Side-chain changes in a nanobody against the phosphocarrier protein HPr

The site on HPr from Alphaproteobacteria posed a mixed chemical problem: small hydrophobic patches lay among hydroxyl groups, charged side chains and exposed strand backbone. A binder had to cover the nonpolar surface while leaving the polar groups with partners or water. No assay was run, so all structures and effects on binding were model predictions.

Target sequence: MSENATGSATILDPTGLHARPAVKLARLAKTFDCSVEVAASPEGAWINAKSTNSLMKMKARNGAAIFIRARGAGADSAVCELVALISSNFGDD

Starting nanobody: QVQLVETGGGLVQPGGSLRLSCTASGFTFSPPYMRWVRQAPGKGLEWLSGITSYLGDTTYADSVKGRFTISRDNAKNTLYLQMNSLQPDDTAVYFCAALSPVVDPSTRFYTATEYWGQGTQVTVSS

Here is the predicted structure of the unmutated complex.
Amino acid sequence: MSENATGSATILDPTGLHARPAVKLARLAKTFDCSVEVAASPEGAWINAKSTNSLMKMKARNGAAIFIRARGAGADSAVCELVALISSNFGDD
Amino acid sequence: QVQLVETGGGLVQPGGSLRLSCTASGFTFSPPYMRWVRQAPGKGLEWLSGITSYLGDTTYADSVKGRFTISRDNAKNTLYLQMNSLQPDDTAVYFCAALSPVVDPSTRFYTATEYWGQGTQVTVSS
Repeated sequence: MSENATGSATILDPTGLHARPAVKLARLAKTFDCSVEVAASPEGAWINAKSTNSLMKMKARNGAAIFIRARGAGADSAVCELVALISSNFGDD
Repeated sequence: QVQLVETGGGLVQPGGSLRLSCTASGFTFSPPYMRWVRQAPGKGLEWLSGITSYLGDTTYADSVKGRFTISRDNAKNTLYLQMNSLQPDDTAVYFCAALSPVVDPSTRFYTATEYWGQGTQVTVSS
């Protein structure tokens, strides 16, 4: 099992990463035991993806790239699932 | 190698029902997100419904909520759309789409790729 994984996805919601998508993102991230973080650029700053409040403070806008990293057991699965969630517009349209 | 194949389209009278199927093959793992999209004659693509593998969450466009039901059978790699109370303006080509993560094995960097079926025609007419 890999211990580190990264990925990216684009915010599709017209309002950006507001409360509803932030809650969905944090809820999924919490299902993984590994460290899960996101950032608005590949250099950071990295924030805890399991914190809805921190996610909203990113103020990521429609069209912004979100970078994801995970460390620990299940890291590949965590990044894989989060990339899919964001890219599917959080299951919404 | 990766394929999505829709079946179940056809001609139906107003008020009728159809069940569409979409069989997925060639994926390394079951796609985390699948959806149905339609294109009416001369119109753009209209998203209808999506389903996630995580918790099986479902979402619907307002235009079909209450009439259409999305479901999936992961053991058969098959996505379904049950369509009830069909009306002439539901006439369209219906597409199955899947978001599947892809990874660069050298960097362990994940992005998503969307795959589409060729579509199945649904015609609602007297």

Residues were numbered sequentially along each chain, not by an antibody scheme. Each step changed the reference, meaning the best binder so far, initially the starting nanobody.

Step 1. CDR3 received three changes: F to Q at position 109, Y to W at 110 and A to F at 112. F109 had lain along target strand residues T6, G7 and S8, Y110 had bridged that strand and a helix, and A112 had grazed target V83 and S87. The predicted outcome was a large loss of affinity. The variant could not be placed reliably on the target, and no single change could be blamed.

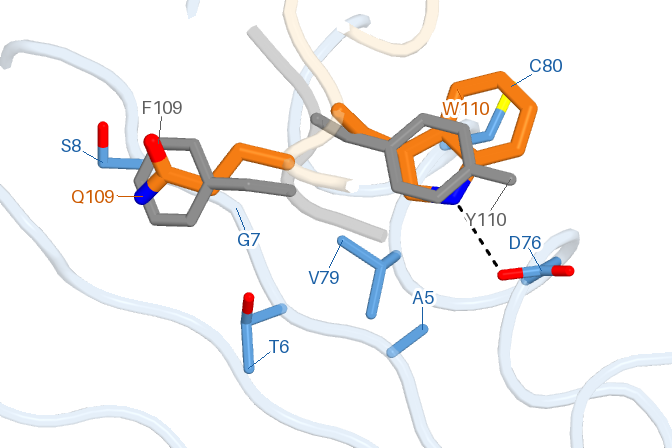
Y to W at 110 and F to Q at 109, with old side chains gray, new ones orange and target residues, including T6, S8 and D76, blue. The close-ups each come from a single predicted structure, whose polar contacts are dashed; the text follows the consensus of the predictions, so the two can differ.

Step 2. Y to H at position 110 was tested alone. Y110 had packed against target A5, D76, V79 and C80, hydrogen-bonded to D76, and paired its backbone with T6 and S8. Put simply, the binder was predicted to stick far less tightly. No dependable pose emerged, but the smaller, more polar histidine plausibly could not reproduce tyrosine's combination of packing and hydrogen bonding.

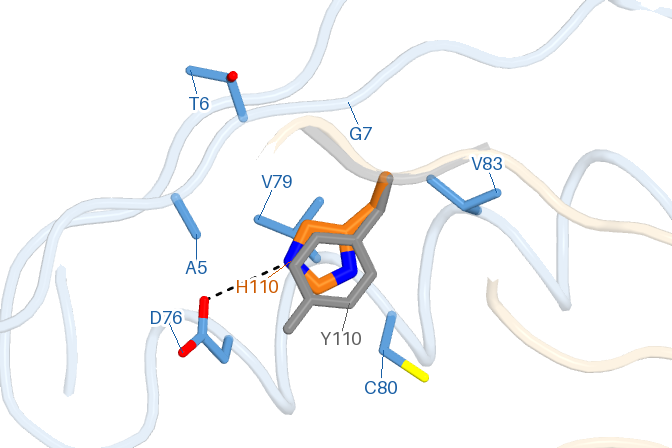
Y to H at 110, with target A5, D76, V79 and C80.

Step 3. The change was Y to R at position 54 in CDR2, where tyrosine had touched only target L28. Versus the reference, the variant was predicted to be much the stronger binder, and it became the new reference. R54 contacted target L28, T31, F32 and E81 and hydrogen-bonded to both the side chain and backbone of T31. Binder P32 also gained contact with target E81, and binder L55 with target R27 and L28. A flexible chain with a polar tip apparently suited this partly polar patch better than a rigid ring.

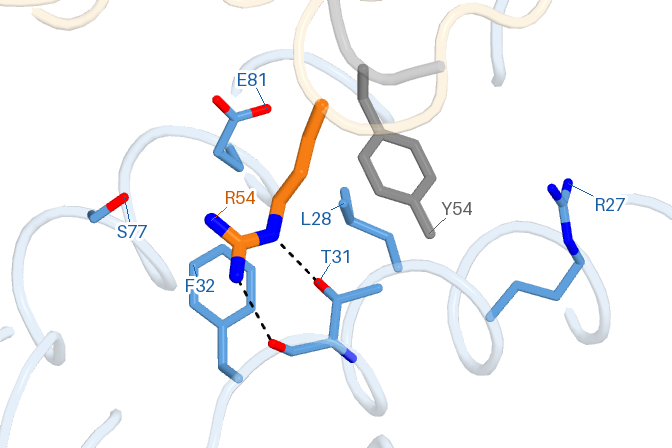
Y to R at 54, with target L28, T31, F32 and E81.

Step 4. L to F at position 55 replaced a leucine resting against target R27, L28 and T31. The computed result was a loss of affinity, and leucine stayed. F55 kept those partners, but binder R54 lost its contact with target L28 and its bond to the T31 backbone, while gaining a salt bridge with E81. Binder P32 lost contact with that glutamate. The larger ring may have displaced its neighbours.

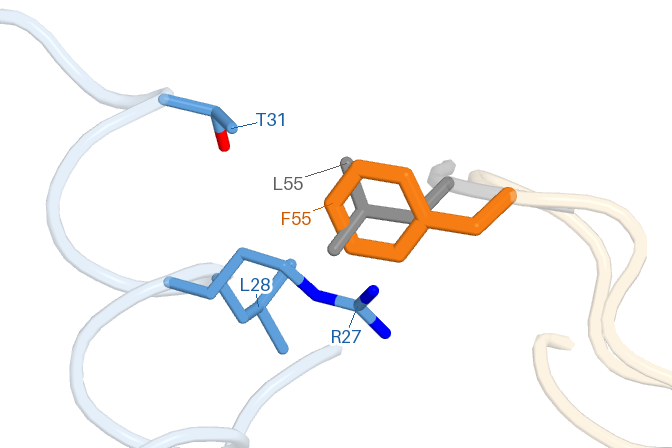
L to F at 55, with target R27, L28 and T31.

Step 5. F to H at position 109 altered the ring lying over target T6, G7 and S8. In the model, this made the binder stick more tightly, and the change was carried forward. H109 preserved the packing and added hydrogen bonds to T6 and S8, suggesting that a polar ring could make use of the strand's hydroxyl groups.

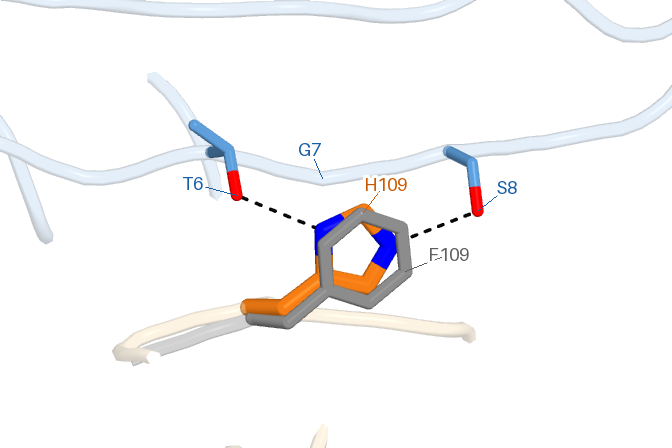
F to H at 109, with target T6, G7 and S8.

Step 6. P to F at position 32, R to Y at 54 and L to N at 99 were combined. P32 had touched target E81 and A84, R54 the patch around target T31, and L99 target S87 and S88. Against the reference, the variant was expected to bind far more weakly. The new phenylalanine touched only A84, Y54 and N99 made no stable contacts, and binder Y33 and R35 lost their polar bonds to target D93. The disruption was too widespread to assign to one change.

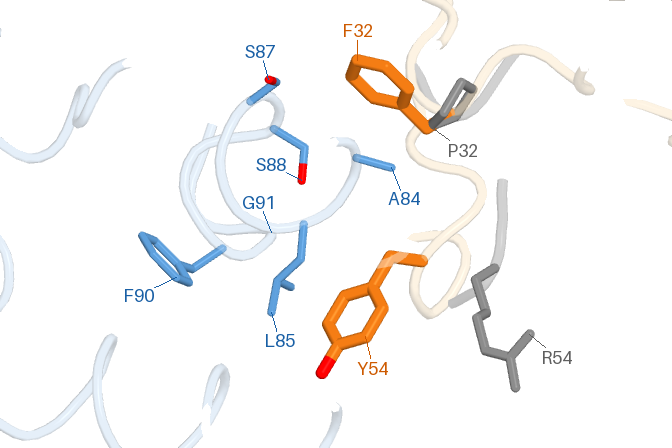
R to Y at 54 and P to F at 32, with the old binder laid onto the new pose and target A84, S87, S88 and G91 drawn.

Step 7. R to Q at position 54 replaced the arginine that contacted target L28, T31, F32 and E81. The prediction was essentially no change in affinity, and arginine was retained. Q54 kept those contacts and the hydrogen bond to the T31 side chain, though not the one to its backbone. Positive charge therefore seemed less important here than reach and hydrogen bonding.

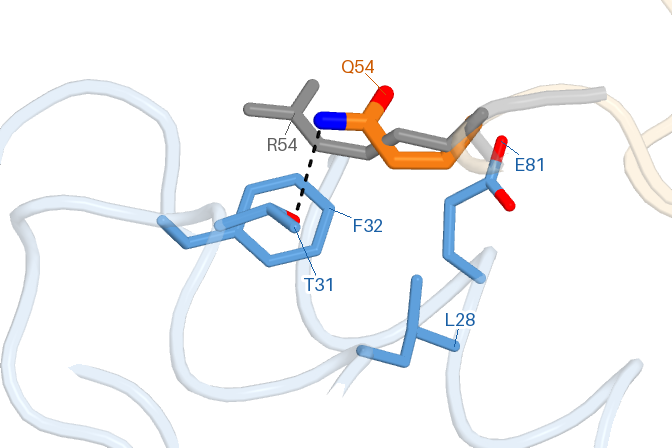
R to Q at 54, with target L28, T31, F32 and E81.

Step 8. The changes were R to Y at position 54, T to H at 59 and L to N at 99. On the target, R54 had bonded to T31, T59 had bonded to the G91 backbone, and L99 had covered S87 and S88. Together they were predicted to make the binder hold much less tightly. Y54 and H59 touched the target without those hydrogen bonds, N99 only brushed the helix, and binder Y33 lost its hold on target D93. Any of these losses could have contributed.

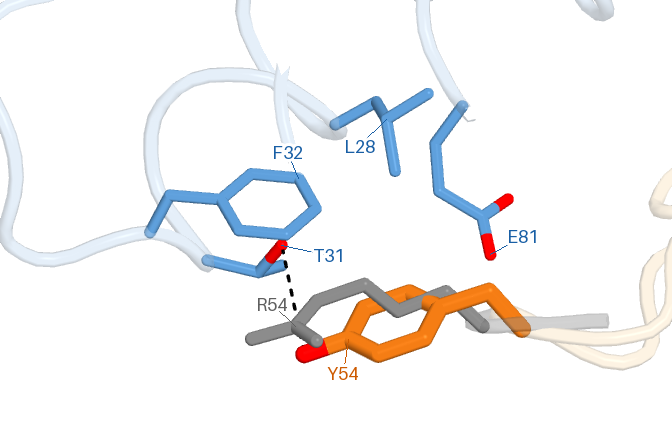
R to Y at 54, with target L28, T31, F32 and E81.

Step 9. R to F at position 54, L to V at 99 and Y to N at 110 were made together. The old residues had engaged the target's T31 patch, S87 and S88, and the strand and adjoining helix, respectively. Relative to the reference, this was modelled as a far weaker binder. F54 touched only target L28, while V99 met A84 and S88. N110 kept the backbone pairing but lost target A5, D76 and C80, suggesting that strand pairing could not make up for the combined side-chain losses.

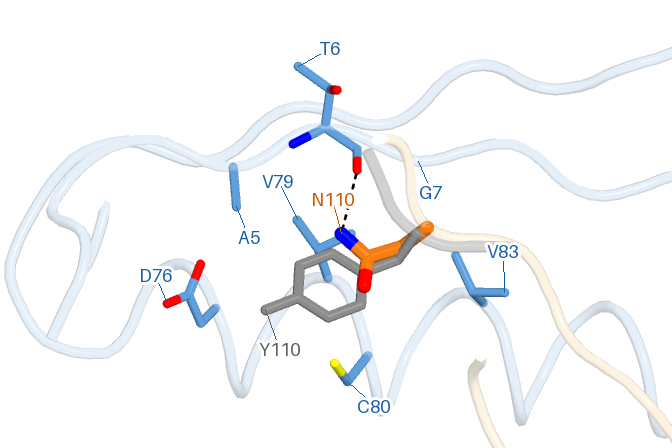
Y to N at 110, with target T6, D76, V79 and C80.

Step 10. This step combined R to Y at position 54, D to E at 57 and R to K at 108. R54 had bonded to target T31, while D57 and R108 had formed salt bridges with target R27 and D76, respectively. The predicted outcome was a steep drop in affinity. E57 kept its salt bridge, but Y54 made no hydrogen bonds to T31, and K108 retained only the backbone bond to target T6. Given step 3, tyrosine was a likely contributor, although it was not isolated here.

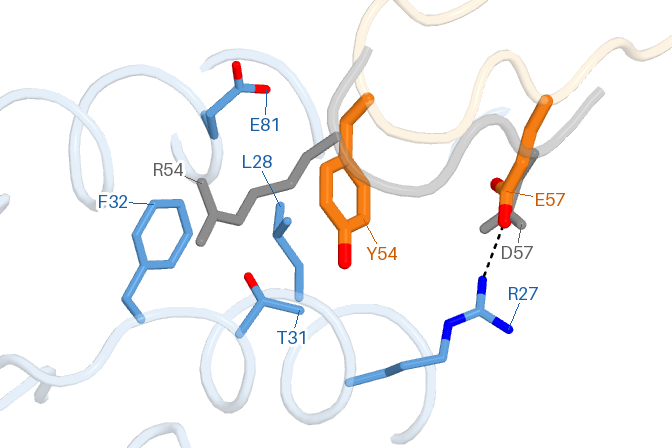
R to Y at 54 and D to E at 57, with target R27, L28 and T31.

Step 11. A to L at position 112 enlarged a residue that had scarcely reached target V83 and S87. In short, the binder was expected to stick less tightly, and alanine stayed. L112 packed against S87, and binder L55 gained contact with target T31. These contacts did not explain the loss, although the extra bulk may have strained CDR3.

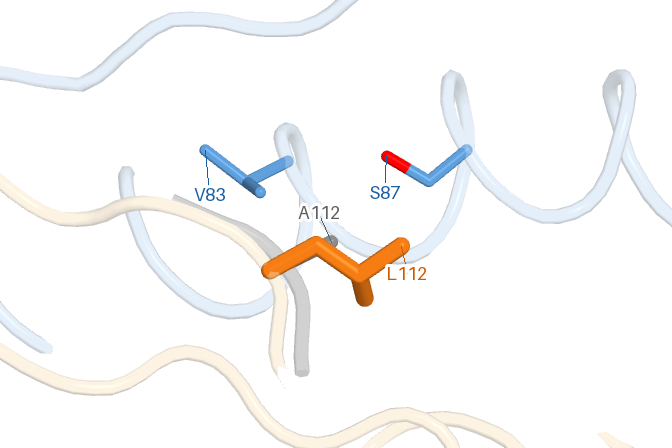
A to L at 112, with target V83 and S87.

Step 12. CDR3 received P to A at position 101, R to G at 108 and H to F at 109. P101 had touched target C80 and V83, R108 had bonded to target N4, T6 and D76, and H109 to T6 and S8. Versus the reference, the variant was predicted to be the stronger binder, and all three changes were carried forward. A101 kept proline's partners, G108 only grazed T6, and F109 lay against target T6, G7 and F67. Target C80 gained contact with binder P32 and lost it with Y110. A more flexible loop may have settled differently, offsetting the lost polar bonds, but no change could be credited individually.

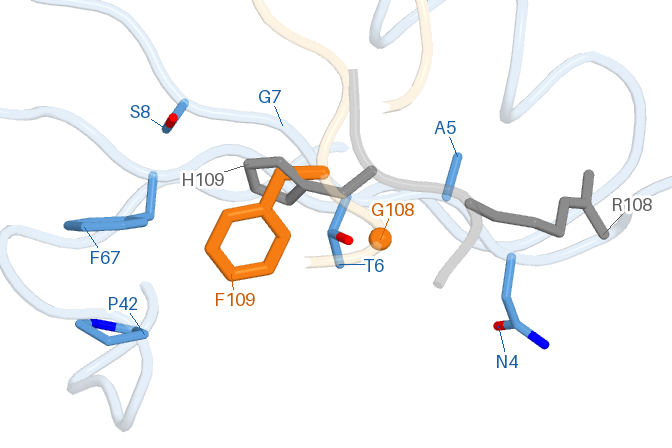
H to F at 109 and R to G at 108, with target N4, T6, S8 and F67.

Step 13. The changes were L to Y at position 55, G to R at 108 and A to G at 112. L55 had rested on target R27 and L28, whereas G108 and A112 had made only glancing contacts. The computed outcome was a large loss of affinity. Y55 lost L28, G112 remained marginal, and binder F109 lost target F67. R108 formed salt bridges with target E3 and D76, so added charge pairs did not ensure a better prediction. As in step 4, a ring at 55 may have fitted poorly.

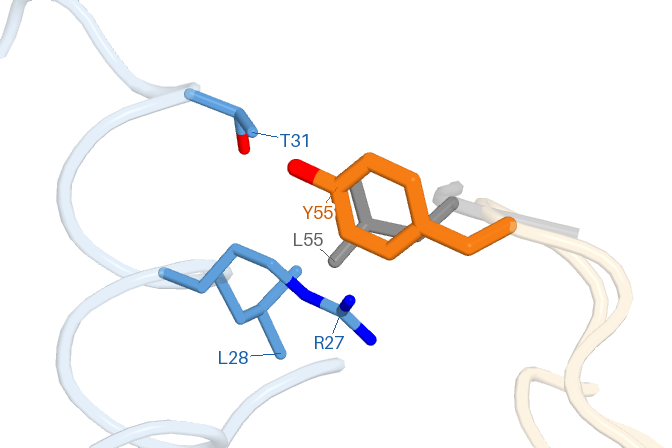
L to Y at 55, with target R27, L28 and T31.

Step 14. G to L at position 108, F to Y at 109 and A to Y at 112 were combined. F109 had covered target T6, G7 and F67, while the other two had hardly touched the target. The binder was predicted to hold less tightly. L108 still only skimmed T6, Y109 added target S8, and Y112 leaned on target S87. The contacts gave no clear cause, though a penalty for bulk at 112 would agree with step 11.

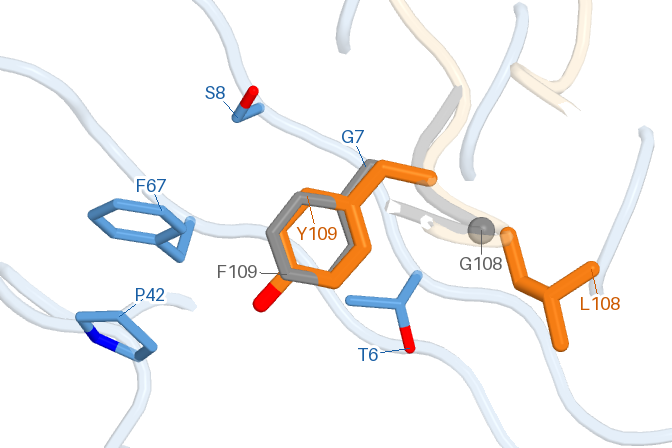
F to Y at 109 and G to L at 108, with target T6, G7, S8 and F67.

Step 15. T to Y at position 59 replaced the threonine hydrogen-bonded to the backbone of target G91. Compared with the reference, the variant was modelled as an about equally good binder, and threonine stayed. Y59 packed against target K24 and G91, while binder Y33 picked up a bond to the G91 backbone, which perhaps compensated for the one lost.

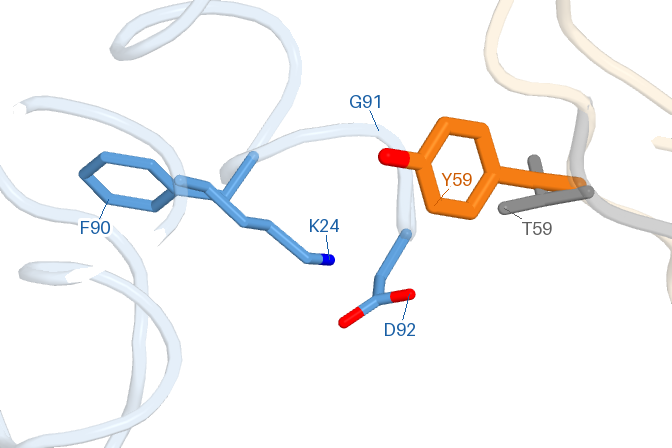
T to Y at 59, with target K24, F90, G91 and D92.

Step 16. F to L at position 109 exchanged the ring on target T6, G7 and F67 for an aliphatic chain. The predicted outcome was no appreciable change in affinity, and phenylalanine was retained. L109 reached the same residues, suggesting that this packing did not require aromaticity.

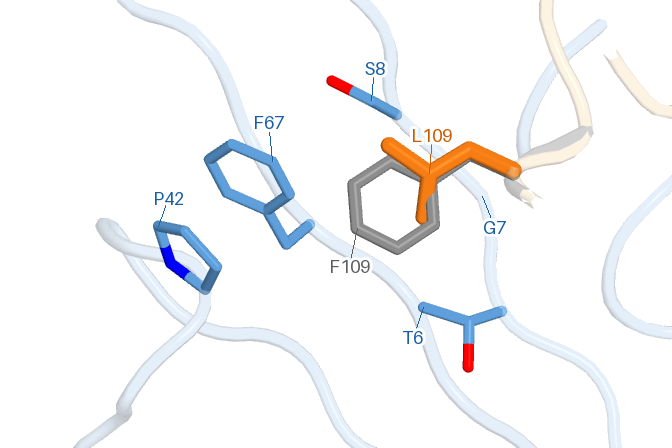
F to L at 109, with target T6, G7 and F67.

The best design overall came from step 12. It carried Y to R at position 54, P to A at 101 and R to G at 108, position 109 having returned to phenylalanine. Its interface was modelled with confidence, and it was predicted to bind far better than the start.

Final nanobody: QVQLVETGGGLVQPGGSLRLSCTASGFTFSPPYMRWVRQAPGKGLEWLSGITSRLGDTTYADSVKGRFTISRDNAKNTLYLQMNSLQPDDTAVYFCAALSAVVDPSTGFYTATEYWGQGTQVTVSS

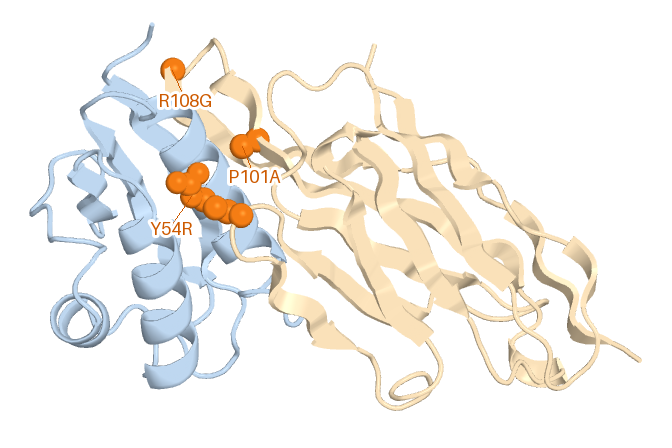
The final complex, with the target pale blue, the binder pale orange and side chains differing from the start as orange spheres.

Overall, the predictions favored a binder anchored by tyrosine at 110, pairing with the target strand and hydrogen-bonding to D76, and by a flexible polar residue at 54, arginine or glutamine, bonding to target T31. They preferred leucine at 55 against target R27 and L28, and alanine at 112. Position 109 was more permissive: histidine outperformed phenylalanine in the original loop, and leucine matched phenylalanine beside A101 and G108. Position 59 accepted threonine or tyrosine.

The favored interface also placed binder P32, L99 and A101 along the target helix from C80 to S88, binder D57 against target R27, and binder Y33 and R35 against target D93, although these contributions were not tested singly. The predictions disfavored replacing Y110, placing aromatic rings at 54 or 55, and adding bulk at 112.